The target is a DUF4440 domain-containing protein from Cytophagia.

Target sequence: MNIVFMFKKRIMKNLLLTLACFCTTFYLMAQKADVNSLREAELNRFKIMVAQDGAGLDKVLHKDLVYIHSSGTQDTKASYIESIVSQKTIYAIIEPEEFTQRIYGNIGINTGIVNVTNKKDGAFLPVNRLKFTDVFIFENGRWQMVSWQSLKINK

Starting minibinder sequence: MSEEEILAQLQEELDIAAEAYIMVYGYIVANDDFDNESLVDYADRLRARMRRLSEEIERRRAQ

Co-folded model of the target and the binder:
């Protein structure tokens, strides 16, 4: 393989990488306040919680977050993130059942059922089946959660 | 068996099922293997077992 052929291969690779970056950027700029993007924002938030990803939580949680747990206790954005990063609260498994989206301008509402398995002191807690409603706001091309509320359902 | 011993056994079974589910579902996701029907079905059965064990633990603790 001669040096001219290697240059052509490198140029083609760089063009493909540039096109991939452009397509990714275009996709992000095309993000809209719609049902599909709201649903994906919620699913991504659950994934970030399980991953204990503090930086990810900082991006997906709104600064004015009110998080009401099924127990009735309440967290702010800062106290919620701290509880997860410090492993005071461990979300081991989060399995959403069917849940729906409603859009009102830049406000999005998810309602549905999620199954949450926490871990405490090295043991998995019984699966907690929660009925929930949460509220997201769409600003600066992305969804952030501003409110969460859930209650335990027995079944 | 005592009630304490039964709860401990149920808790151990829940821990085993939960860890197995995390491993199996984690493999499915990491390899994009959602078309593997037997493996997906196994993960579904583990999830159902976790739910049943959880309900039994909570039922016994409420007595």
């Amino acid at each position: 393989m001669n040096i001219v052929f290697m240059f052509k291969k490198r140029i083609m690779k760089n063009l493909l990488l540039t096109l991939a970056c452009f397509c990714t950027t275009f996709y992000l700029m095309a993000q809209k306040a719609d049902v599909n993007s709201l649903r994906e924002a919620e699913l991504n938030r659950f994934k970030i919680m399980v991953a204990q990803d503090g930086a990810g939580l900082d991006k997906v949680l709104h600064k004015d977050l009110v998080y009401i747990h099924s127990s009735g206790t309440q967290d702010t954005k800062a106290s919620y993130i701290e509880s997860i990063v410090s492993q005071k609260t461990i979300y081991a498994i989060i399995e959403p059942e069917e849940f729906t989206q409603r859009i009102y301008g830049n406000i999005g509402i998810n309602t549905g059922i999620v199954n949450v398995t926490n871990k405490k002191d090295g043991a998995f807690l019984p699966v907690n089946r929660l009925k929930f409603t949460d509220v997201f706001i769409f600003e600066n091309g992305r969804w952030q959660m501003v409110s969460w509320q859930s209650l335990k359902i027995n079944k | 068996m005592s009630e304490e011993e039964i709860l401990a056994q149920l808790q151990e079974e829940l821990d085993i099922a939960a860890e197995a589910y995390i491993m199996v579902y984690g493999y499915i996701v990491a390899n994009d293997d959602f078309d593997n029907e037997s493996l997906v079905d196994y993960a579904d059965r583990l999830r159902a077992r976790m739910r049943r064990l959880s309900e039994e633990i909570e039922r016994r603790r409420a007595q």

Every structure and effect described here is a computer prediction, not a measurement.

## Mutant 1

Q: How does the binder mutant E19F/Y21W/E55K stack up against the starting design?

A: Far behind it in predicted binding. At the start, binder helix 1 rests E19 against target F124, while its Y21 lies against target I93 and hydrogen-bonds to target E95. On helix 2, E55 touches target K155. The mutant cannot be placed reliably. Larger rings may crowd the helix 1 contacts, but no single mutation can be blamed. The starting design remains the current lead.

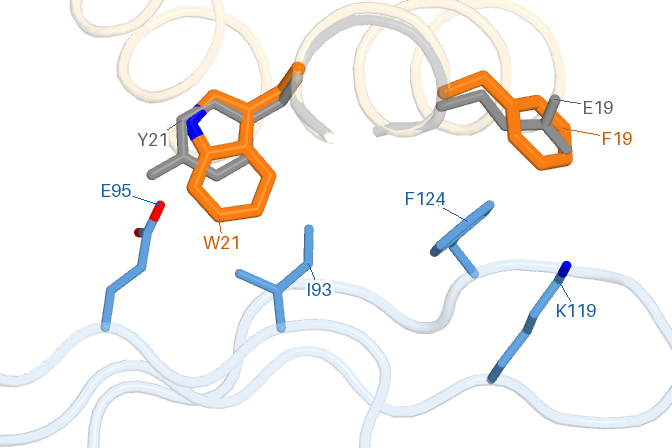
E19F and Y21W overlaid on the earlier pose, with old side chains gray, new ones orange, and target I93, E95, K119 and F124 blue. Only one of the repeated predictions is pictured each time, with dashes for its possible hydrogen bonds; the text follows the consensus of the predictions, so the two can differ.

## Mutant 2

Q: Does Q11I show enhanced predicted affinity over the current lead?

A: No, greatly diminished. On helix 1, Q11 hydrogen-bonds to the backbone of target F124. With isoleucine, no dependable binding mode emerges. A branched, nonpolar side chain may be a poor neighbor for this polar loop backbone.

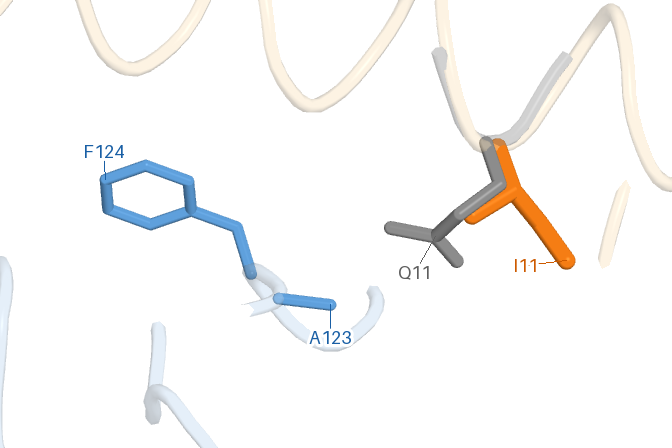
Q11I beside target A123 and F124.

## Mutant 3

Q: Is Y25K a gain, a loss or neutral for predicted binding?

A: A gain. Y25, on helix 1, has no consistent contact with the target, whereas lysine forms a salt bridge with target E95. Its long, positively charged side chain suits this acidic strand residue, which probably explains the improvement. Y25K becomes the current lead.

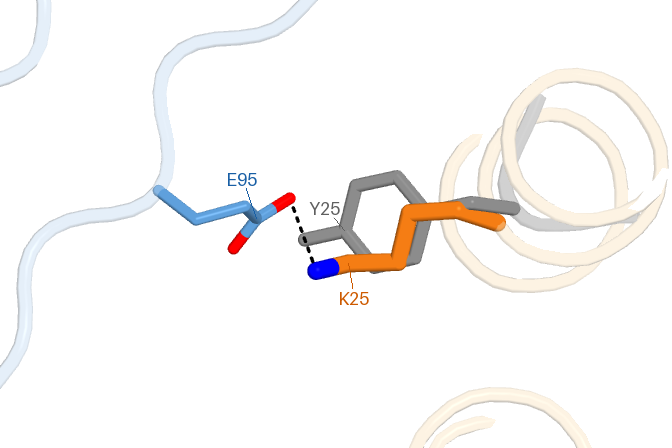
Y25K beside target E95.

## Mutant 4

Q: Consider M50L. Does it raise, lower or preserve predicted binding?

A: It roughly preserves it. M50, on helix 2, nestles against target I93, T117 and V127. The shorter leucine only grazes I93 and V127, and binder L14 loses contact with target F124. The thinner packing seems to cost little, but the lead keeps methionine.

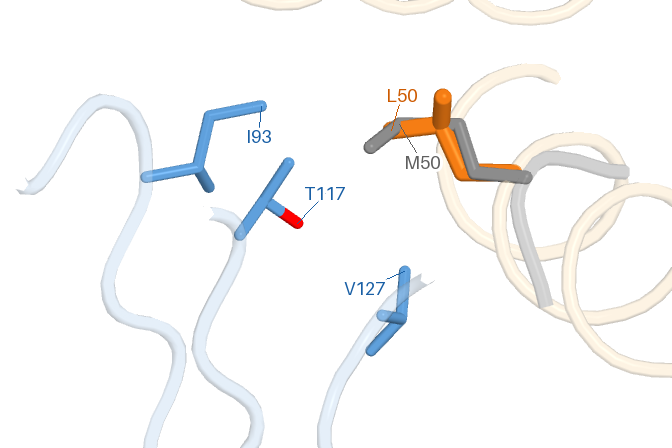
M50L among target I93, T117 and V127.

## Mutant 5

Q: Is M50L/R51L/E55V expected to out-bind the current lead?

A: No, it ties. On helix 2, L50 again only brushes target I93 and V127. Binder R51 forms a salt bridge with target E97 but sits near the like-charged target R129; leucine trades both for packing against target V127. Binder position 55 skims target K155 either way, and binder R47 gains a hydrogen bond to the target E95 backbone. Gains and losses may cancel, and none of these mutations is kept.

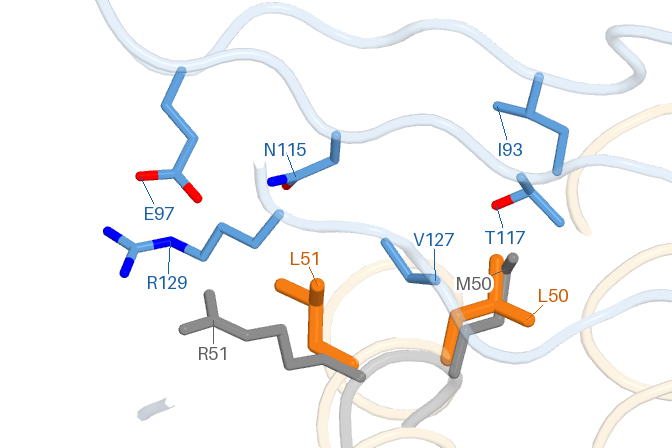
R51L and M50L with target I93, E97, N115, T117, V127 and R129.

## Mutant 6

Q: Where does E3D/A18M/E19R stand against the current lead?

A: Far behind in modelled binding. Binder A18 and E19 both lean on target F124 in the lead. The mutant docks differently, with M18 against target L43 and P96, and R19 touching target L43 and forming a salt bridge with target E40. Binder position 3 has no stable contact in either design. Added bulk or reversed charge may spoil the fit around target F124.

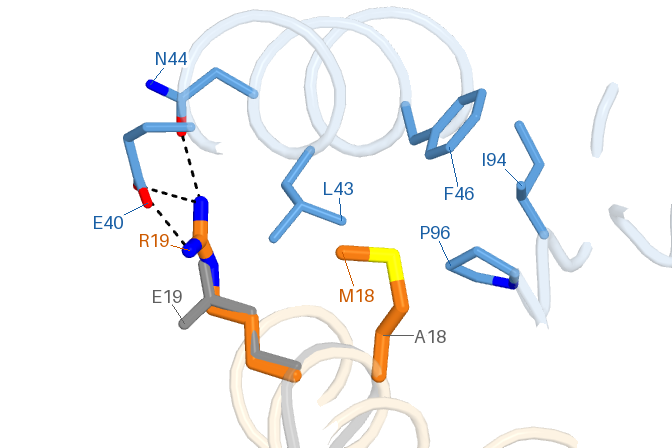
A18M and E19R, with the old binder overlaid on the new pose, near target E40, L43 and P96.

## Mutant 7

Q: Does E58K enhance predicted affinity over the current lead?

A: No, it is comparable. E58, on helix 2, rests against target P126 and forms a salt bridge with target K152. Lysine keeps the packing and swaps the bridge for a hydrogen bond to the target V127 backbone, which may compensate. Binder L14 also loses contact with target F124. The lead keeps E58.

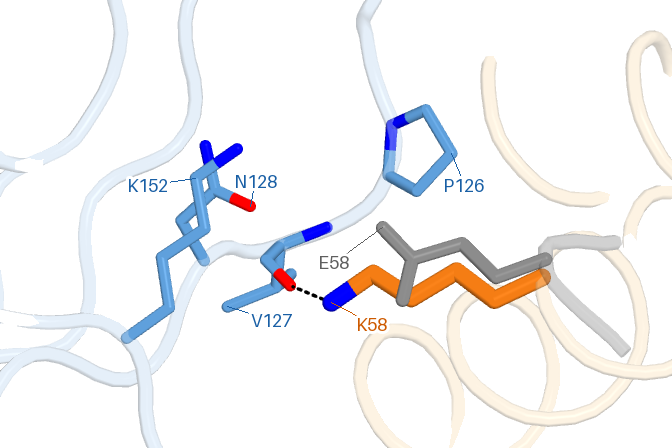
E58K with target P126, V127, N128 and K152.

## Mutant 8

Q: Which label fits the predicted binding of D15N/D44N/R51F: gain, loss or neutral?

A: Gain. On helix 1, N15 retains aspartate's packing and backbone hydrogen bond with target F124 and also reaches target A123. On helix 2, F51 lies against target N115 and V127, giving up the salt bridge to target E97 but removing a positive charge near target R129. Binder position 44 has no regular contact before or after. Elsewhere, binder L14 picks up target P126, and binder M50 loses target T117.

Better packing and less repulsion are plausible causes, though the credit cannot be divided. All three mutations join Y25K in the current lead.

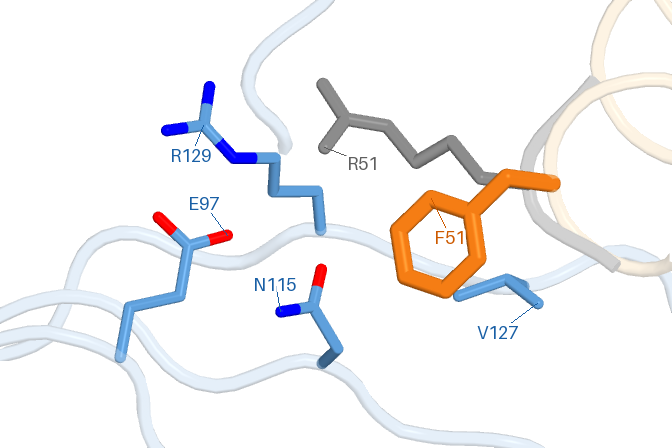
R51F with target E97, N115, V127 and R129.

## Mutant 9

Q: Does E58R raise, lower or preserve computed binding?

A: It preserves it, approximately. Binder E58's contacts with target P126 and K152 give way to a hydrogen bond with the target V127 backbone and packing against target N154. Like lysine, arginine appears to make an even trade, and it is not carried forward.

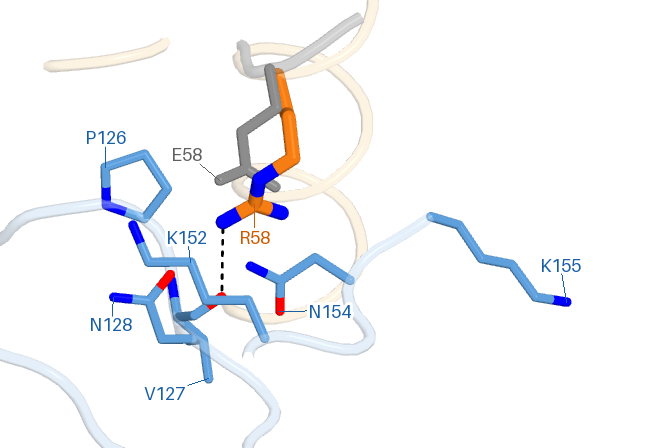
E58R near target P126, V127, K152 and N154.

## Mutant 10

Q: Can N15E/A20T/E58R out-bind the current lead in the predictions?

A: No, it falls short. Binder E15 keeps asparagine's contacts with target A123 and F124, and binder position 20 has no lasting contact either way. Binder R58 exchanges target P126 and K152 for hydrogen bonds to target V127 and N128 and packing against target N154. Binder L14 loses target P126. Since E58R alone is neutral, suspicion falls on the other two mutations or the combination.

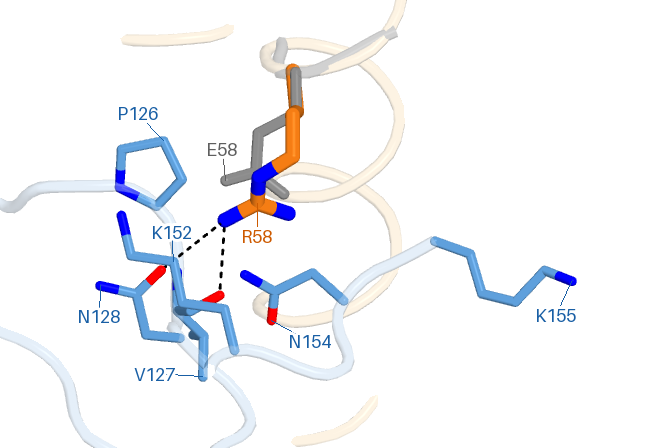
E58R with target P126, V127, N128, K152 and N154.

## Mutant 11

Q: How does L14E/R47L/E55Y compare with the current lead?

A: Its predicted binding trails far behind. In the lead, binder L14 sits against target P126, binder R47 forms a salt bridge with target E95, and binder E55 just reaches target K155. The mutant's placement is uncertain. Putting a charge against proline and removing a salt bridge could each hurt, but their effects are not separated.

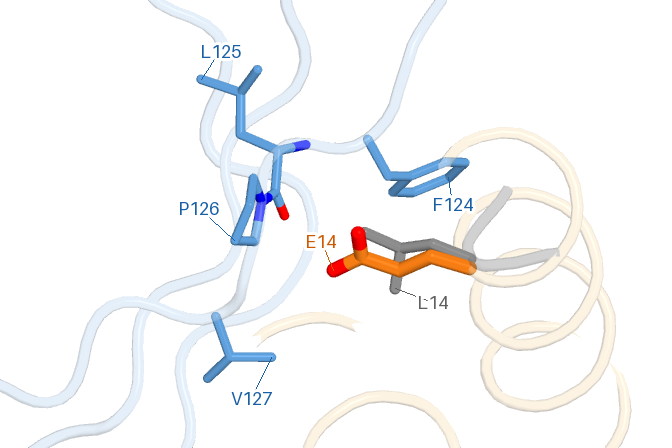
L14E overlaid on the earlier pose beside target F124, L125, P126 and V127.

## Mutant 12

Q: Is the predicted affinity of Q11E enhanced over the current lead?

A: No, it is comparable. Glutamate loses Q11's hydrogen bond to the target F124 backbone and finds no steady replacement. That bond therefore looks dispensable in this lead, suggesting that the large Q11I loss has more to do with isoleucine's shape or nonpolar character. The lead keeps Q11.

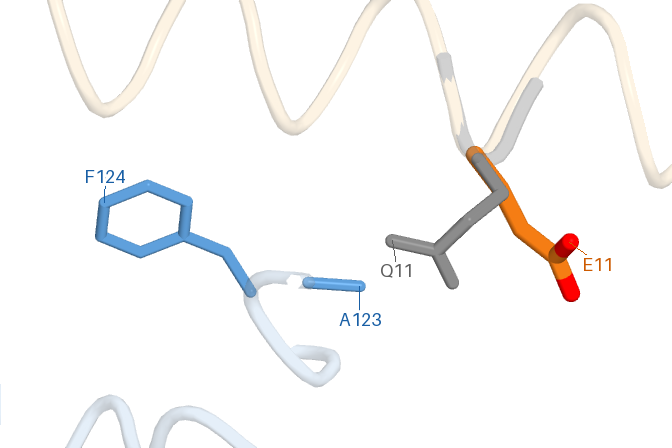
Q11E beside target A123 and F124.

## Mutant 13

Q: Does Q11M/A18W/E19Y count as a gain, a loss or neutral?

A: A large predicted loss. All three original helix 1 residues meet target F124, Q11 through a hydrogen bond and A18 and E19 through packing. The mutant has no trustworthy docked position. Two large rings, especially one replacing a small alanine, may leave too little room for the target's phenylalanine.

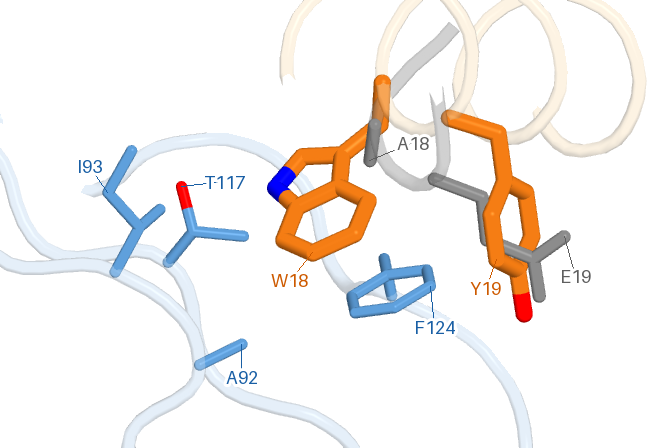
A18W and E19Y with target A92, I93, T117 and F124.

## Mutant 14

Q: Consider L14E/A18I/R47Y. Is binding expected to rise, fall or hold?

A: To fall sharply. In the lead, binder L14, A18 and R47 engage target P126, F124 and E95, respectively. The mutant cannot be positioned with confidence, so its contacts offer no explanation. Misplaced charge, crowding and a missing salt bridge are all candidates.

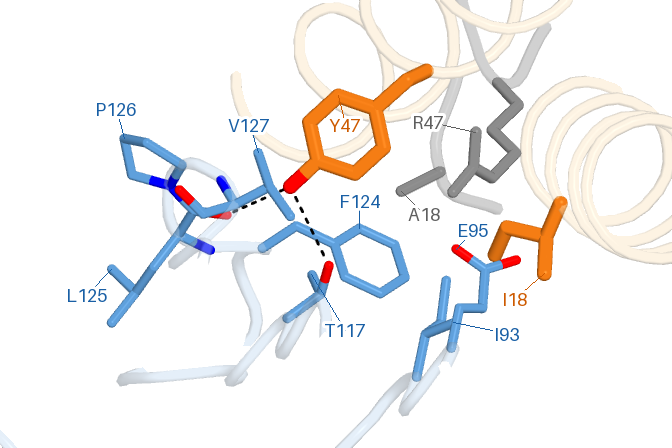
R47Y and A18I near target I93, E95, F124 and P126.

## Mutant 15

Q: Can K25Y/F51R/S54A beat the current lead on predicted binding?

A: No, it falls far short. In the lead, binder K25 pairs with target E95, and binder F51 covers target N115 and V127. S54, on helix 2, touches target P126 and V127 and hydrogen-bonds to the latter's backbone. The mutant shifts, and none of these positions holds a contact. Binder L14 also loses target P126, and binder M50 loses target I93 and V127. Two mutations restore starting residues, so the cost of removing serine's hydroxyl is not isolated.

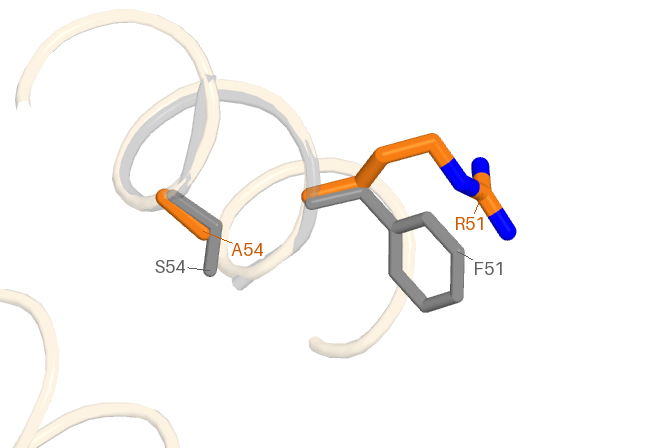
S54A and F51R, with the old binder overlaid on the new pose and no target residue near enough to draw.

## Mutant 16

Q: How does N15E alone stack up against the current lead?

A: Behind it in predicted binding. Like asparagine, glutamate touches target A123 and F124 and hydrogen-bonds to the latter's backbone, so its own contacts do not explain the drop. As in mutant 10, however, binder L14 loses target P126. Extra length or negative charge may subtly disturb how helix 1 meets this loop, and could account for mutant 10 too. N15 stays.

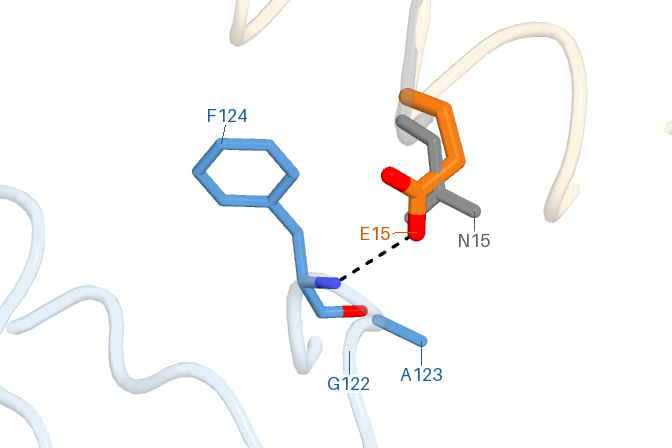
N15E beside target G122, A123 and F124.

## What the predictions favor

The best design is mutant 8, carrying D15N, Y25K, D44N and R51F. It is predicted to bind far better than the start, with a confidently modelled interface.

Final sequence: MSEEEILAQLQEELNIAAEAYIMVKGYIVANDDFDNESLVDYANRLRARMFRLSEEIERRRAQ

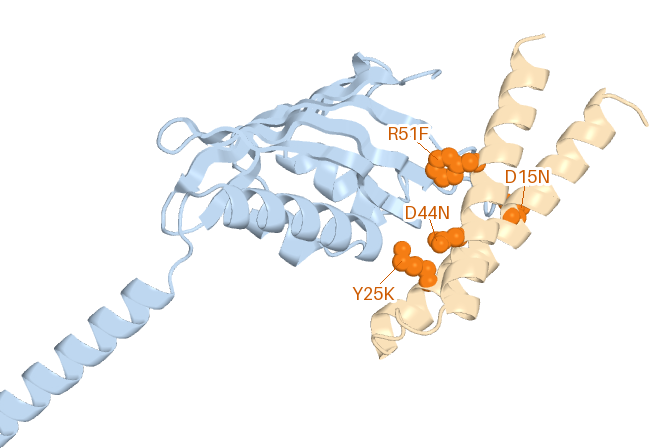
The final complex, with the target pale blue, the binder pale orange and side chains that differ from the start as orange spheres.

Around target A123, F124 and P126, the predictions favor a close fit from binder helix 1: nonpolar L14 and I22, neutral polar N15, small A18, and E19 alongside. Binder position 11 accepts glutamine or glutamate. At target I93 and E95, they favor binder Y21 for packing and hydrogen bonding, with positive K25 and R47 for salt bridges. Only Y25K is shown to help on its own.

On helix 2, the favored design covers target P126, V127 and nearby strand residues with nonpolar M50, F51 and I57, plus the small hydrogen-bonding S54. Leucine is tolerated at binder position 50, and either charge at 58.

The predictions argue against Q11I and N15E individually. With less certainty, because these mutations come in groups, they also discourage bulkier residues at binder positions 18, 19 and 21, a negative charge at 14, and removal of the positive charge at 47 or the hydroxyl at 54.